# Substitutions in a nanobody against a Rhodobacterales transcriptional regulator

The target is a helix-turn-helix transcriptional regulator from Rhodobacterales.

Target sequence: MTTLAEFIEASKETQAAIAAKLRISKAYMSDLVNDNRRPGLELAVRIERLTGGKVPASSWISEELHEEPAAGVGEGERAA

Starting nanobody, numbered sequentially along the chain: QVQLQESGGGLVQAGGSLRLSCVASGRTEDIYLTVWFRQAPGKERKFVAAISPLATREAESVKGRFTISRDNAKNTVHLQMNSLKPEDTAVYYCHSYTLRENVQYWGKGTQVTVSS

Structure prediction before any mutation:
């Protein structure tokens, strides 16, 4: 498991190139690399798949989750 | 839509083992990420372990003692809990993220109680 910053460094690709593959702005990419923002779950999964699992979606999950559990049946809630 | 049902909780002595199961039903082919969380009385819910086709992760506090795994044939994710401690006492929740719908689902939880 690596950080997004470490993955980009090892890949020899630019932040701009990776941002284009993820379909996000260069500004947003910079914020993710510098830990100024966290991705929503959809983007976190796209990052996991792009990196072949080296940056897992779970690596963005906070160790404390403040949301109430929903019932285990019926409608789920939208991912951030 | 997906329904999640946890099982395998119970009362166990410290040092013992339990194996939790999260059985998914409904549109289970859409499930990408499954996560175990736990919540002790009066405490915040905490990350325990996660599994996807590409990665697994266990929280540092349980690494080496807990192992997450998936049985695709049964649409079941397991949490093997070894060397249990009283501080592992909590309600354990199964949580899944679906790829196409971009939706999260939660189980109702299963109680784990570890006596000293």
């Amino acid at each position: 498991m690596t950080t997004l910053a470490e993955f980009i460094e090892a890949s020899k690709e630019t932040q701009a190139a990776i941002a284009a593959k993820l379909r996000i702005s260069k500004a947003y990419m910079s914020d993710l690399v510098n830990d100024n923002r966290r991705p929503g779950l959809e983007l976190a999964v796209r990052i996991e798949r792009l990196t072949g699992g080296k940056v897992p979606a779970s690596s963005w999950i906070s160790e404390e989750l403040h949301e109430e559990p929903a019932a285990g049946v019926g409608e789920g809630e939208r991912a951030a | 839509q997906v329904q999640l049902q946890e099982s395998g909780g119970g009362l166990v002595q410290a040092g013992g083992s339990l194996r939790l199961s999260c059985v998914a039903s409904g549109r289970t082919e859409d499930i990408y990420l499954t996560v175990w969380f736990r919540q002790a009385p009066g405490k915040e819910r905490k990350f325990v372990a996660a599994i996807s086709p590409l990665a697994t992760r266990e929280a540092e506090s349980v690494k080496g003692r807990f192992t997450i795994s998936r049985d695709n044939a049964k649409n079941t994710v397991h949490l093997q809990m070894n060397s249990l401690k009283p501080e592992d006492t909590a309600v354990y929740y199964c949580h899944s993220y679906t790829l196409r719908e971009n939706v999260q689902y939660w189980g109702k939880g299963t109680q784990v109680t570890v006596s000293s």

Nothing was tested in the lab; all structures and effects on binding are model predictions.

## L33V+L54P

The binder's Leu33, in CDR1, grazed the target's Leu41 and Ala57, while Leu54, in CDR2, lay against Glu48, Arg49, Gly52 and Gly53. For L33V+L54P, predicted affinity was far lower than for the reference, meaning the best design so far. The mutant could not be placed reliably on the target. Proline may have distorted CDR2, but neither substitution was tested alone.

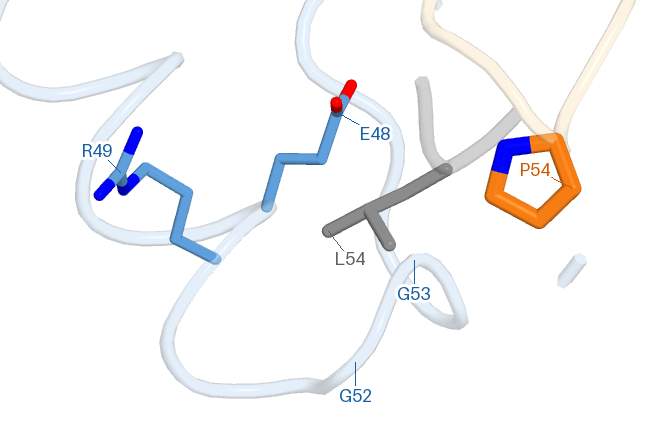
L54P overlaid on the earlier design's pose, with the old side chain in gray, the new in orange and the target's Glu48, Arg49, Gly52 and Gly53 in blue. The close-ups each come from a single predicted structure, whose polar contacts are dashed; the description keeps to bonds found in a majority of the models.

## A50P

The binder's Ala50, in CDR2, only brushed the target's Ser58. A50P was expected to weaken binding greatly. No dependable pose emerged. With so little contact to lose, the cause may be structural, since proline restricts the backbone and removes an amide hydrogen.

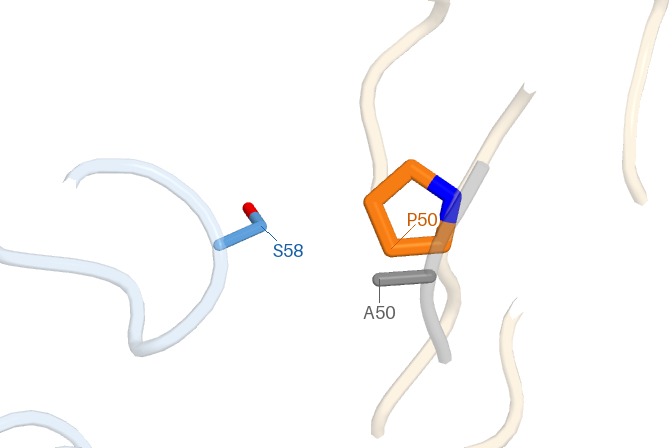
A50P beside the target's Ser58.

## L54P+N102Y

This mutant paired the replacement of Leu54 with one in CDR3, where Asn102 rested on the target's Glu42 and made a backbone hydrogen bond to Ala79. Set against the reference, L54P+N102Y was a much weaker binder in the model. Its placement was again uncertain, casting suspicion on the proline it shared with the first mutant.

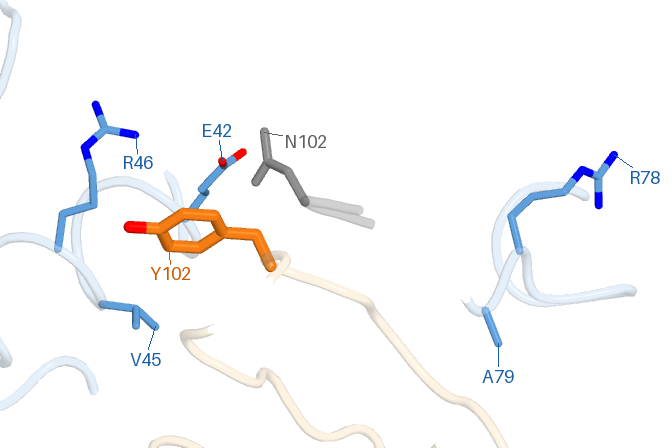
N102Y with the target's Glu42, Val45, Arg46, Arg78 and Ala79.

## Y32H+N102Y+V103Q

Tyr32, in CDR1, lay across the target's Val45, Glu48 and Arg49 and hydrogen-bonded to Glu48. It was replaced along with the binder's Asn102 and Val103, the latter touching the target's Gly76 and Glu77. Y32H+N102Y+V103Q came out as a worse predicted binder.

The pose moved. His32 kept the hydrogen bond and Val45 but lost the packing on Glu48 and Arg49. Tyr102 touched Glu42 and Val45 without the backbone bond, and Gln103 found no lasting partner. The smaller ring at 32 may have covered the target helix less well, though the CDR3 changes could also be responsible.

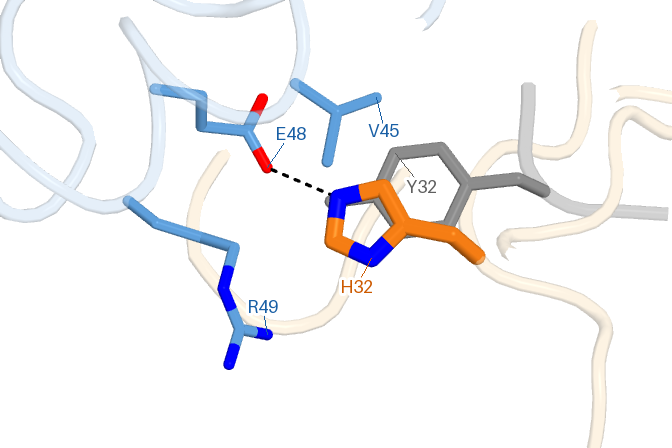
Y32H with the target's Val45, Glu48 and Arg49.

## Y97W+N102V

Tyr97, in CDR3, contacted the target's Leu41, Val45 and Ala79, and Asn102 still met Glu42 and Ala79. The Y97W+N102V pair was roughly neutral for predicted affinity, and the reference stayed. In a shifted pose, Trp97 kept only Leu41, Val102 had no steady contact, and the binder's Gln104 left Leu41 and Ala79. These losses cost surprisingly little, suggesting that the grip on Ala79 was dispensable.

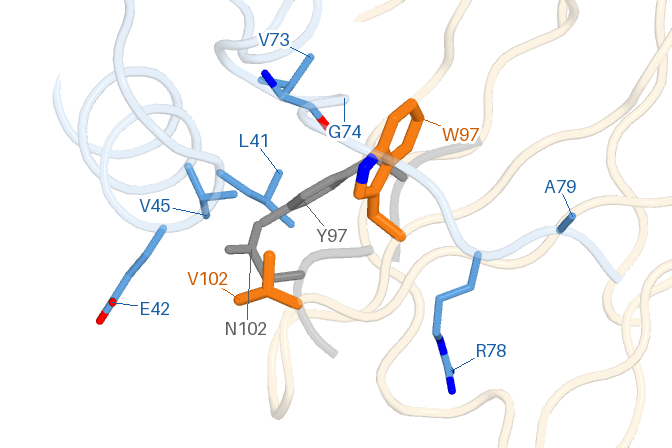
Y97W and N102V with the target's Leu41, Glu42, Val45, Val73, Gly74, Arg78 and Ala79.

## R100K

Arg100, in CDR3, had no lasting contact with the target. For R100K, the predicted strength of binding grew, and this mutant became the reference. Lys100 kept the positive charge and made no steady contact either, so the contacts do not explain the gain.

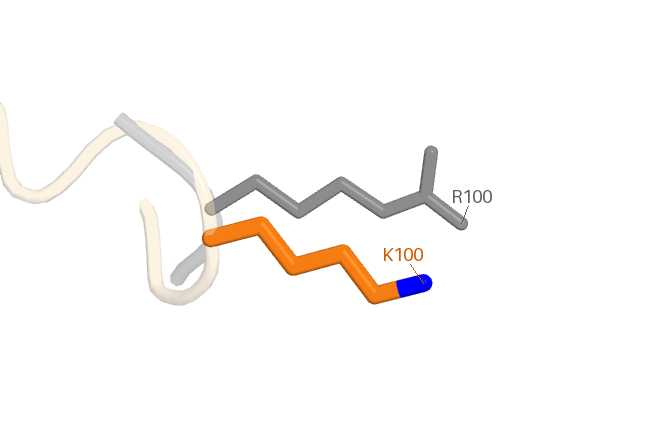
R100K, with the old binder overlaid on the new pose and no target residue close enough to draw.

## Y32W+L33F

Both substitutions fell in CDR1, where Tyr32 held the target's Val45, Glu48 and Arg49, and Leu33 skimmed Leu41 and Ala57. Predicted affinity for Y32W+L33F was similar to that of the reference, which was retained. Trp32 reproduced the tyrosine's contacts, including the Glu48 hydrogen bond, and Phe33 settled against Leu41, Val45 and Ala57. Larger aromatics apparently fitted here, but the extra packing brought no clear benefit.

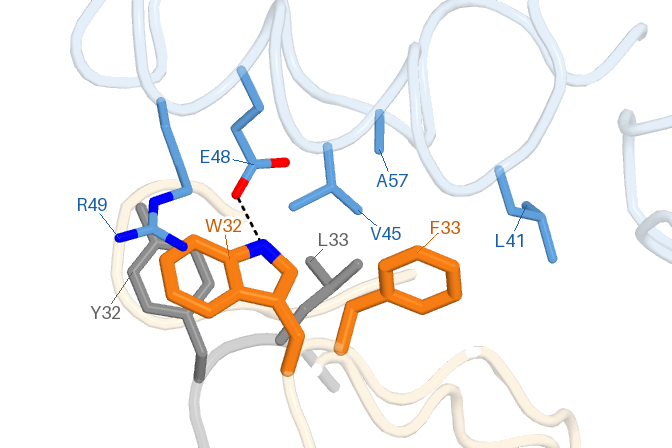
Y32W and L33F with the target's Leu41, Val45, Glu48, Arg49 and Ala57.

## A50P+S52N

In CDR2, Ala50 sat at the edge of the target's Ser58, and Ser52 hydrogen-bonded to Glu48. A50P+S52N was expected to weaken binding sharply. The model settled on no reliable pose. A50P had done the same alone, so this mutant revealed little about asparagine.

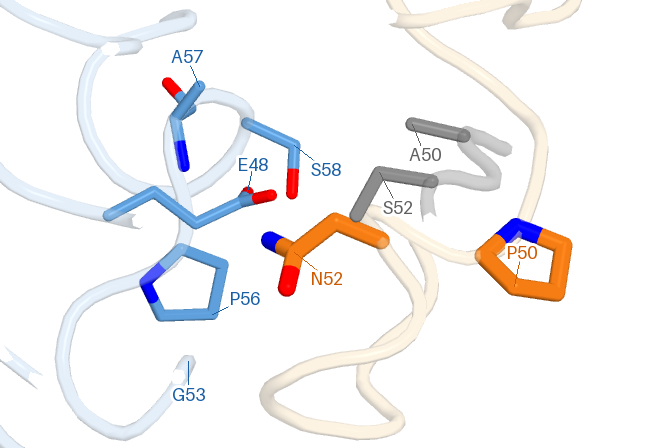
S52N and A50P overlaid on the earlier design's pose, with the target's Glu48, Gly53, Pro56, Ala57 and Ser58.

## S52Q

Here only the binder's Ser52, the partner of the target's Glu48, was replaced. Compared with the reference, S52Q was modelled as a far weaker binder.

Gln52 still bonded to Glu48 and added hydrogen bonds to Ser58. However, the nanobody shifted, taking its Tyr32 off Arg49 and its Leu54 off Glu48 and Arg49. The longer side chain probably made its bonds at the expense of the surrounding packing.

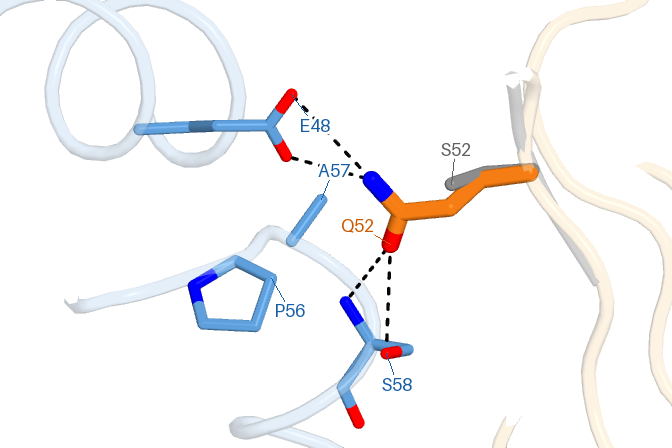
S52Q with the target's Glu48, Pro56, Ala57 and Ser58, the old binder overlaid on the new pose.

## L99I+V103K

In CDR3, Leu99 leaned on the target's Arg49, while Val103 had no steady contact in the current reference. L99I+V103K was a better predicted binder and became the reference, with Lys100 carried along.

The pose adjusted, and Ile99 reached Val45 as well as Arg49, while Lys103 found no fixed partner. Hydrophobic contact with Val45 may have helped, as may positive charge near an acidic target, but the two effects were not separated.

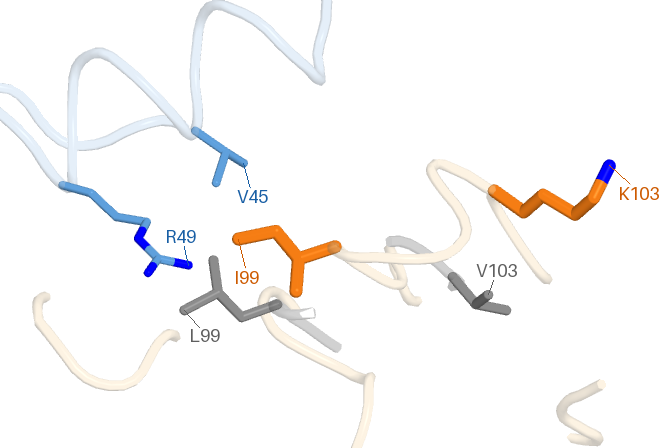
L99I and V103K with the target's Val45 and Arg49.

## S52G+I99V

The binder's Ser52 bonded to the target's Glu48, and Ile99 spanned Val45 and Arg49. The S52G+I99V pair greatly reduced predicted affinity. Gly52 lost the bond, Val99 kept only Val45, and the shifted pose drew the binder's Tyr32 and Leu54 away from Arg49. Removing the serine hydroxyl plausibly loosened CDR2, although the valine may have contributed.

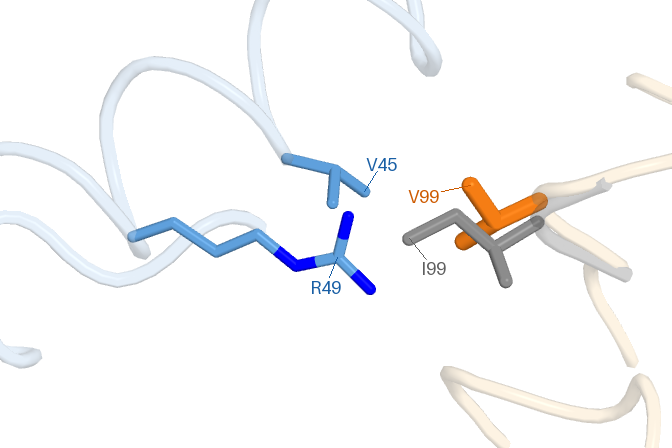
I99V with the target's Val45 and Arg49, the old binder overlaid on the new pose.

## A50V

The binder's Ala50 made only glancing contact with the target's Ser58. For A50V, the computed strength of binding shrank dramatically.

Val50 pressed on Ser58 and the pose changed. CDR3 gained contacts with Glu42, but the binder's Val35, Phe47 and Arg57 lost the target's Ile61, Ser58 and Met1, respectively. Together with the proline result, this suggested that position 50 had little room for anything beyond alanine.

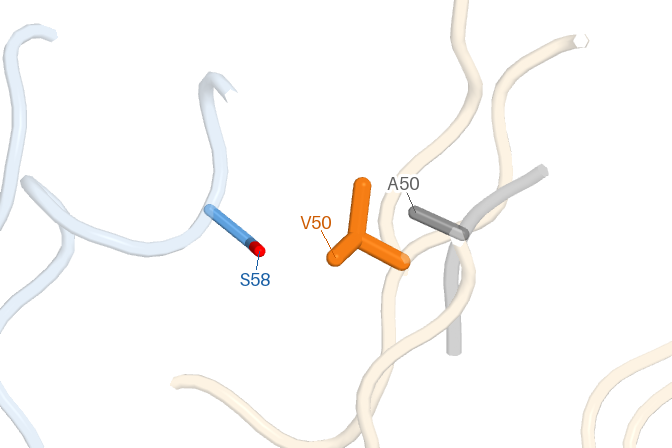
A50V beside the target's Ser58.

## R57F+Y97M+Q104I

Arg57, in CDR2, touched the target's Met1, Ser58 and Ser59, bonded to the Ser58 backbone and, in this reference, formed a salt bridge with Glu63. In CDR3, Tyr97 covered Leu41 and Val45, and Gln104 touched Leu41. Predicted affinity for R57F+Y97M+Q104I was far below that of the reference.

The binder shifted, with Phe57 keeping only Met1 and Ser58, Met97 only Leu41, and Ile104 nothing steady. Phenylalanine cannot supply arginine's polar bonds, a likely cost, though CDR3 lost packing too.

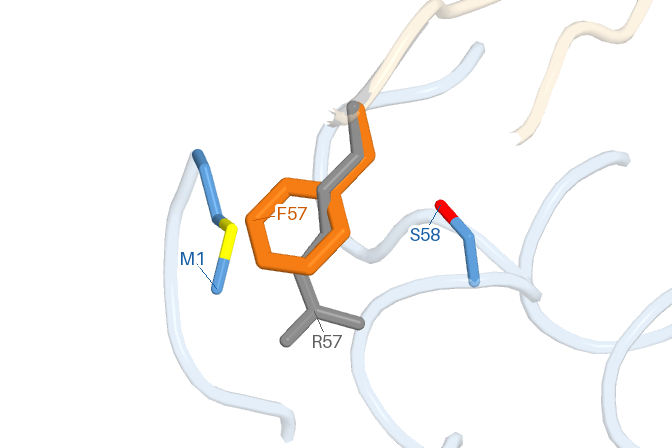
R57F with the target's Met1 and Ser58, the old binder overlaid on the new pose.

## Y32G+I99F+Q104V

The binder's Tyr32 and Ile99 shared the target's Val45 and Arg49, with Tyr32 also bonding to Glu48, and Gln104 rested on Leu41. Y32G+I99F+Q104V was expected to weaken binding severely.

In the altered pose, Gly32 scarcely reached Val45, Phe99 lay on Glu42 and Val45, and Val104 brushed Gly74 and Glu75. New framework contacts with the target's Leu65 and His66 did not compensate. Losing the aromatic ring and its hydrogen bond was a plausible cause, though not an isolated one.

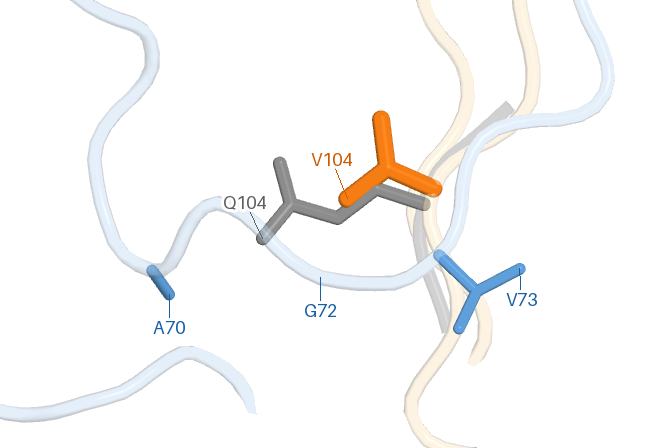
Q104V with the target's Ala70, Gly72 and Val73, the old binder overlaid on the new pose.

## R57T+Y97W

The binder's Arg57 reached the target's Met1, Ser58, Ser59 and Glu63, while Tyr97 sat on Leu41 and Val45. Next to the reference, R57T+Y97W was a much weaker predicted binder.

Thr57 touched and hydrogen-bonded to Ser58 alone. Trp97 covered Leu41, Glu42 and Val45, while the binder's Ile99 lost Val45. Since Y97W had been tolerated in an earlier pair, the loss of arginine's reach and charge seemed the likelier cause.

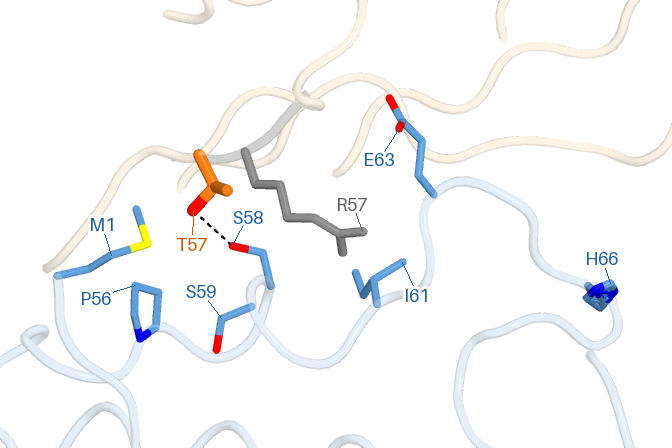
R57T with the target's Met1, Pro56, Ser58, Ser59, Ile61, Glu63 and His66.

## S52H+L54H+R57H

Histidine replaced Ser52, Leu54 and Arg57 in CDR2, which together gripped the target around Glu48, Arg49, Ser58 and Glu63. S52H+L54H+R57H was a far worse binder by prediction. No trustworthy pose was found. The rings may have crowded a closely fitted loop, but their individual effects remained unknown.

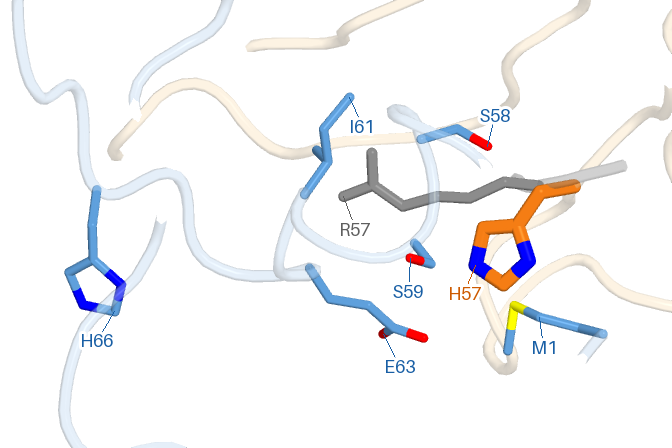
R57H with the target's Met1, Ser58, Ser59, Ile61, Glu63 and His66.

## T34N+H95F+I99P

Thr34, in CDR1, had no steady target contact. In CDR3, His95 just reached the target's Leu41, and Ile99 lay on Val45 and Arg49. The T34N+H95F+I99P combination enhanced predicted affinity and became the reference.

Phe95 packed against Leu41, Pro99 kept only Val45, and Asn34 stayed uninvolved. The binder's Tyr97 gained packing and a hydrogen bond to the backbone of the target's Glu42, which Asn102 released. Phenylalanine may suit the nonpolar Leu41 better than histidine, and proline may have steadied CDR3, but no substitution could be credited alone.

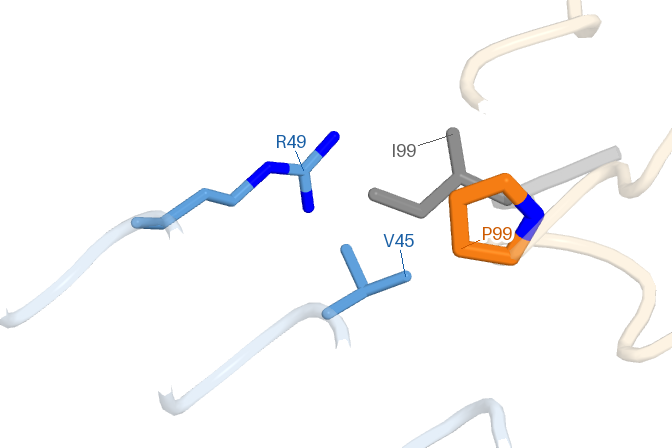
I99P with the target's Val45 and Arg49, the old binder overlaid on the new pose.

## What the predictions favor for this target

The best design carried T34N+H95F+L99P+R100K+V103K. It had a confidently modelled interface and far better predicted binding than the starting nanobody.

Final sequence: QVQLQESGGGLVQAGGSLRLSCVASGRTEDIYLNVWFRQAPGKERKFVAAISPLATREAESVKGRFTISRDNAKNTVHLQMNSLKPEDTAVYYCFSYTPKENKQYWGKGTQVTVSS

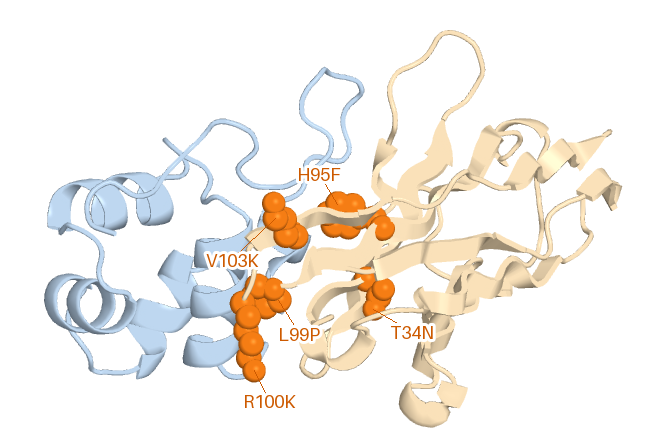
The final complex, with the target in pale blue, the binder in pale orange and side chains that differ from the start as orange spheres.

On the target's helix from Leu41 to Arg49, the predictions favor nonpolar cover with well-placed hydrogen bonds. Binder position 32 suits a large aromatic that can bond to Glu48, either tyrosine or tryptophan. Phe95, Tyr97 and Gln104 cover the target's Leu41, while isoleucine or proline at 99 meets Val45. Lysine was favored at 100 and, as part of a pair, at 103, both without steady contacts.

In CDR2, the predictions favor the original residues: a small alanine at 50, a short serine at 52 to bond with the target's Glu48, leucine at 54 against Glu48, Arg49 and Gly52, and a long, charged arginine at 57 to reach Met1, Ser58 and Ser59. The binder's Val35, Phe37 and Phe47, never varied, give hydrophobic cover to the target's Ile61.

The changes to avoid are proline at 50 or 54, extra bulk at 50 or 52, and probably glycine at 32 or 52 and the loss of Arg57. New contacts in CDR2 were no bargain when they displaced the packing around them.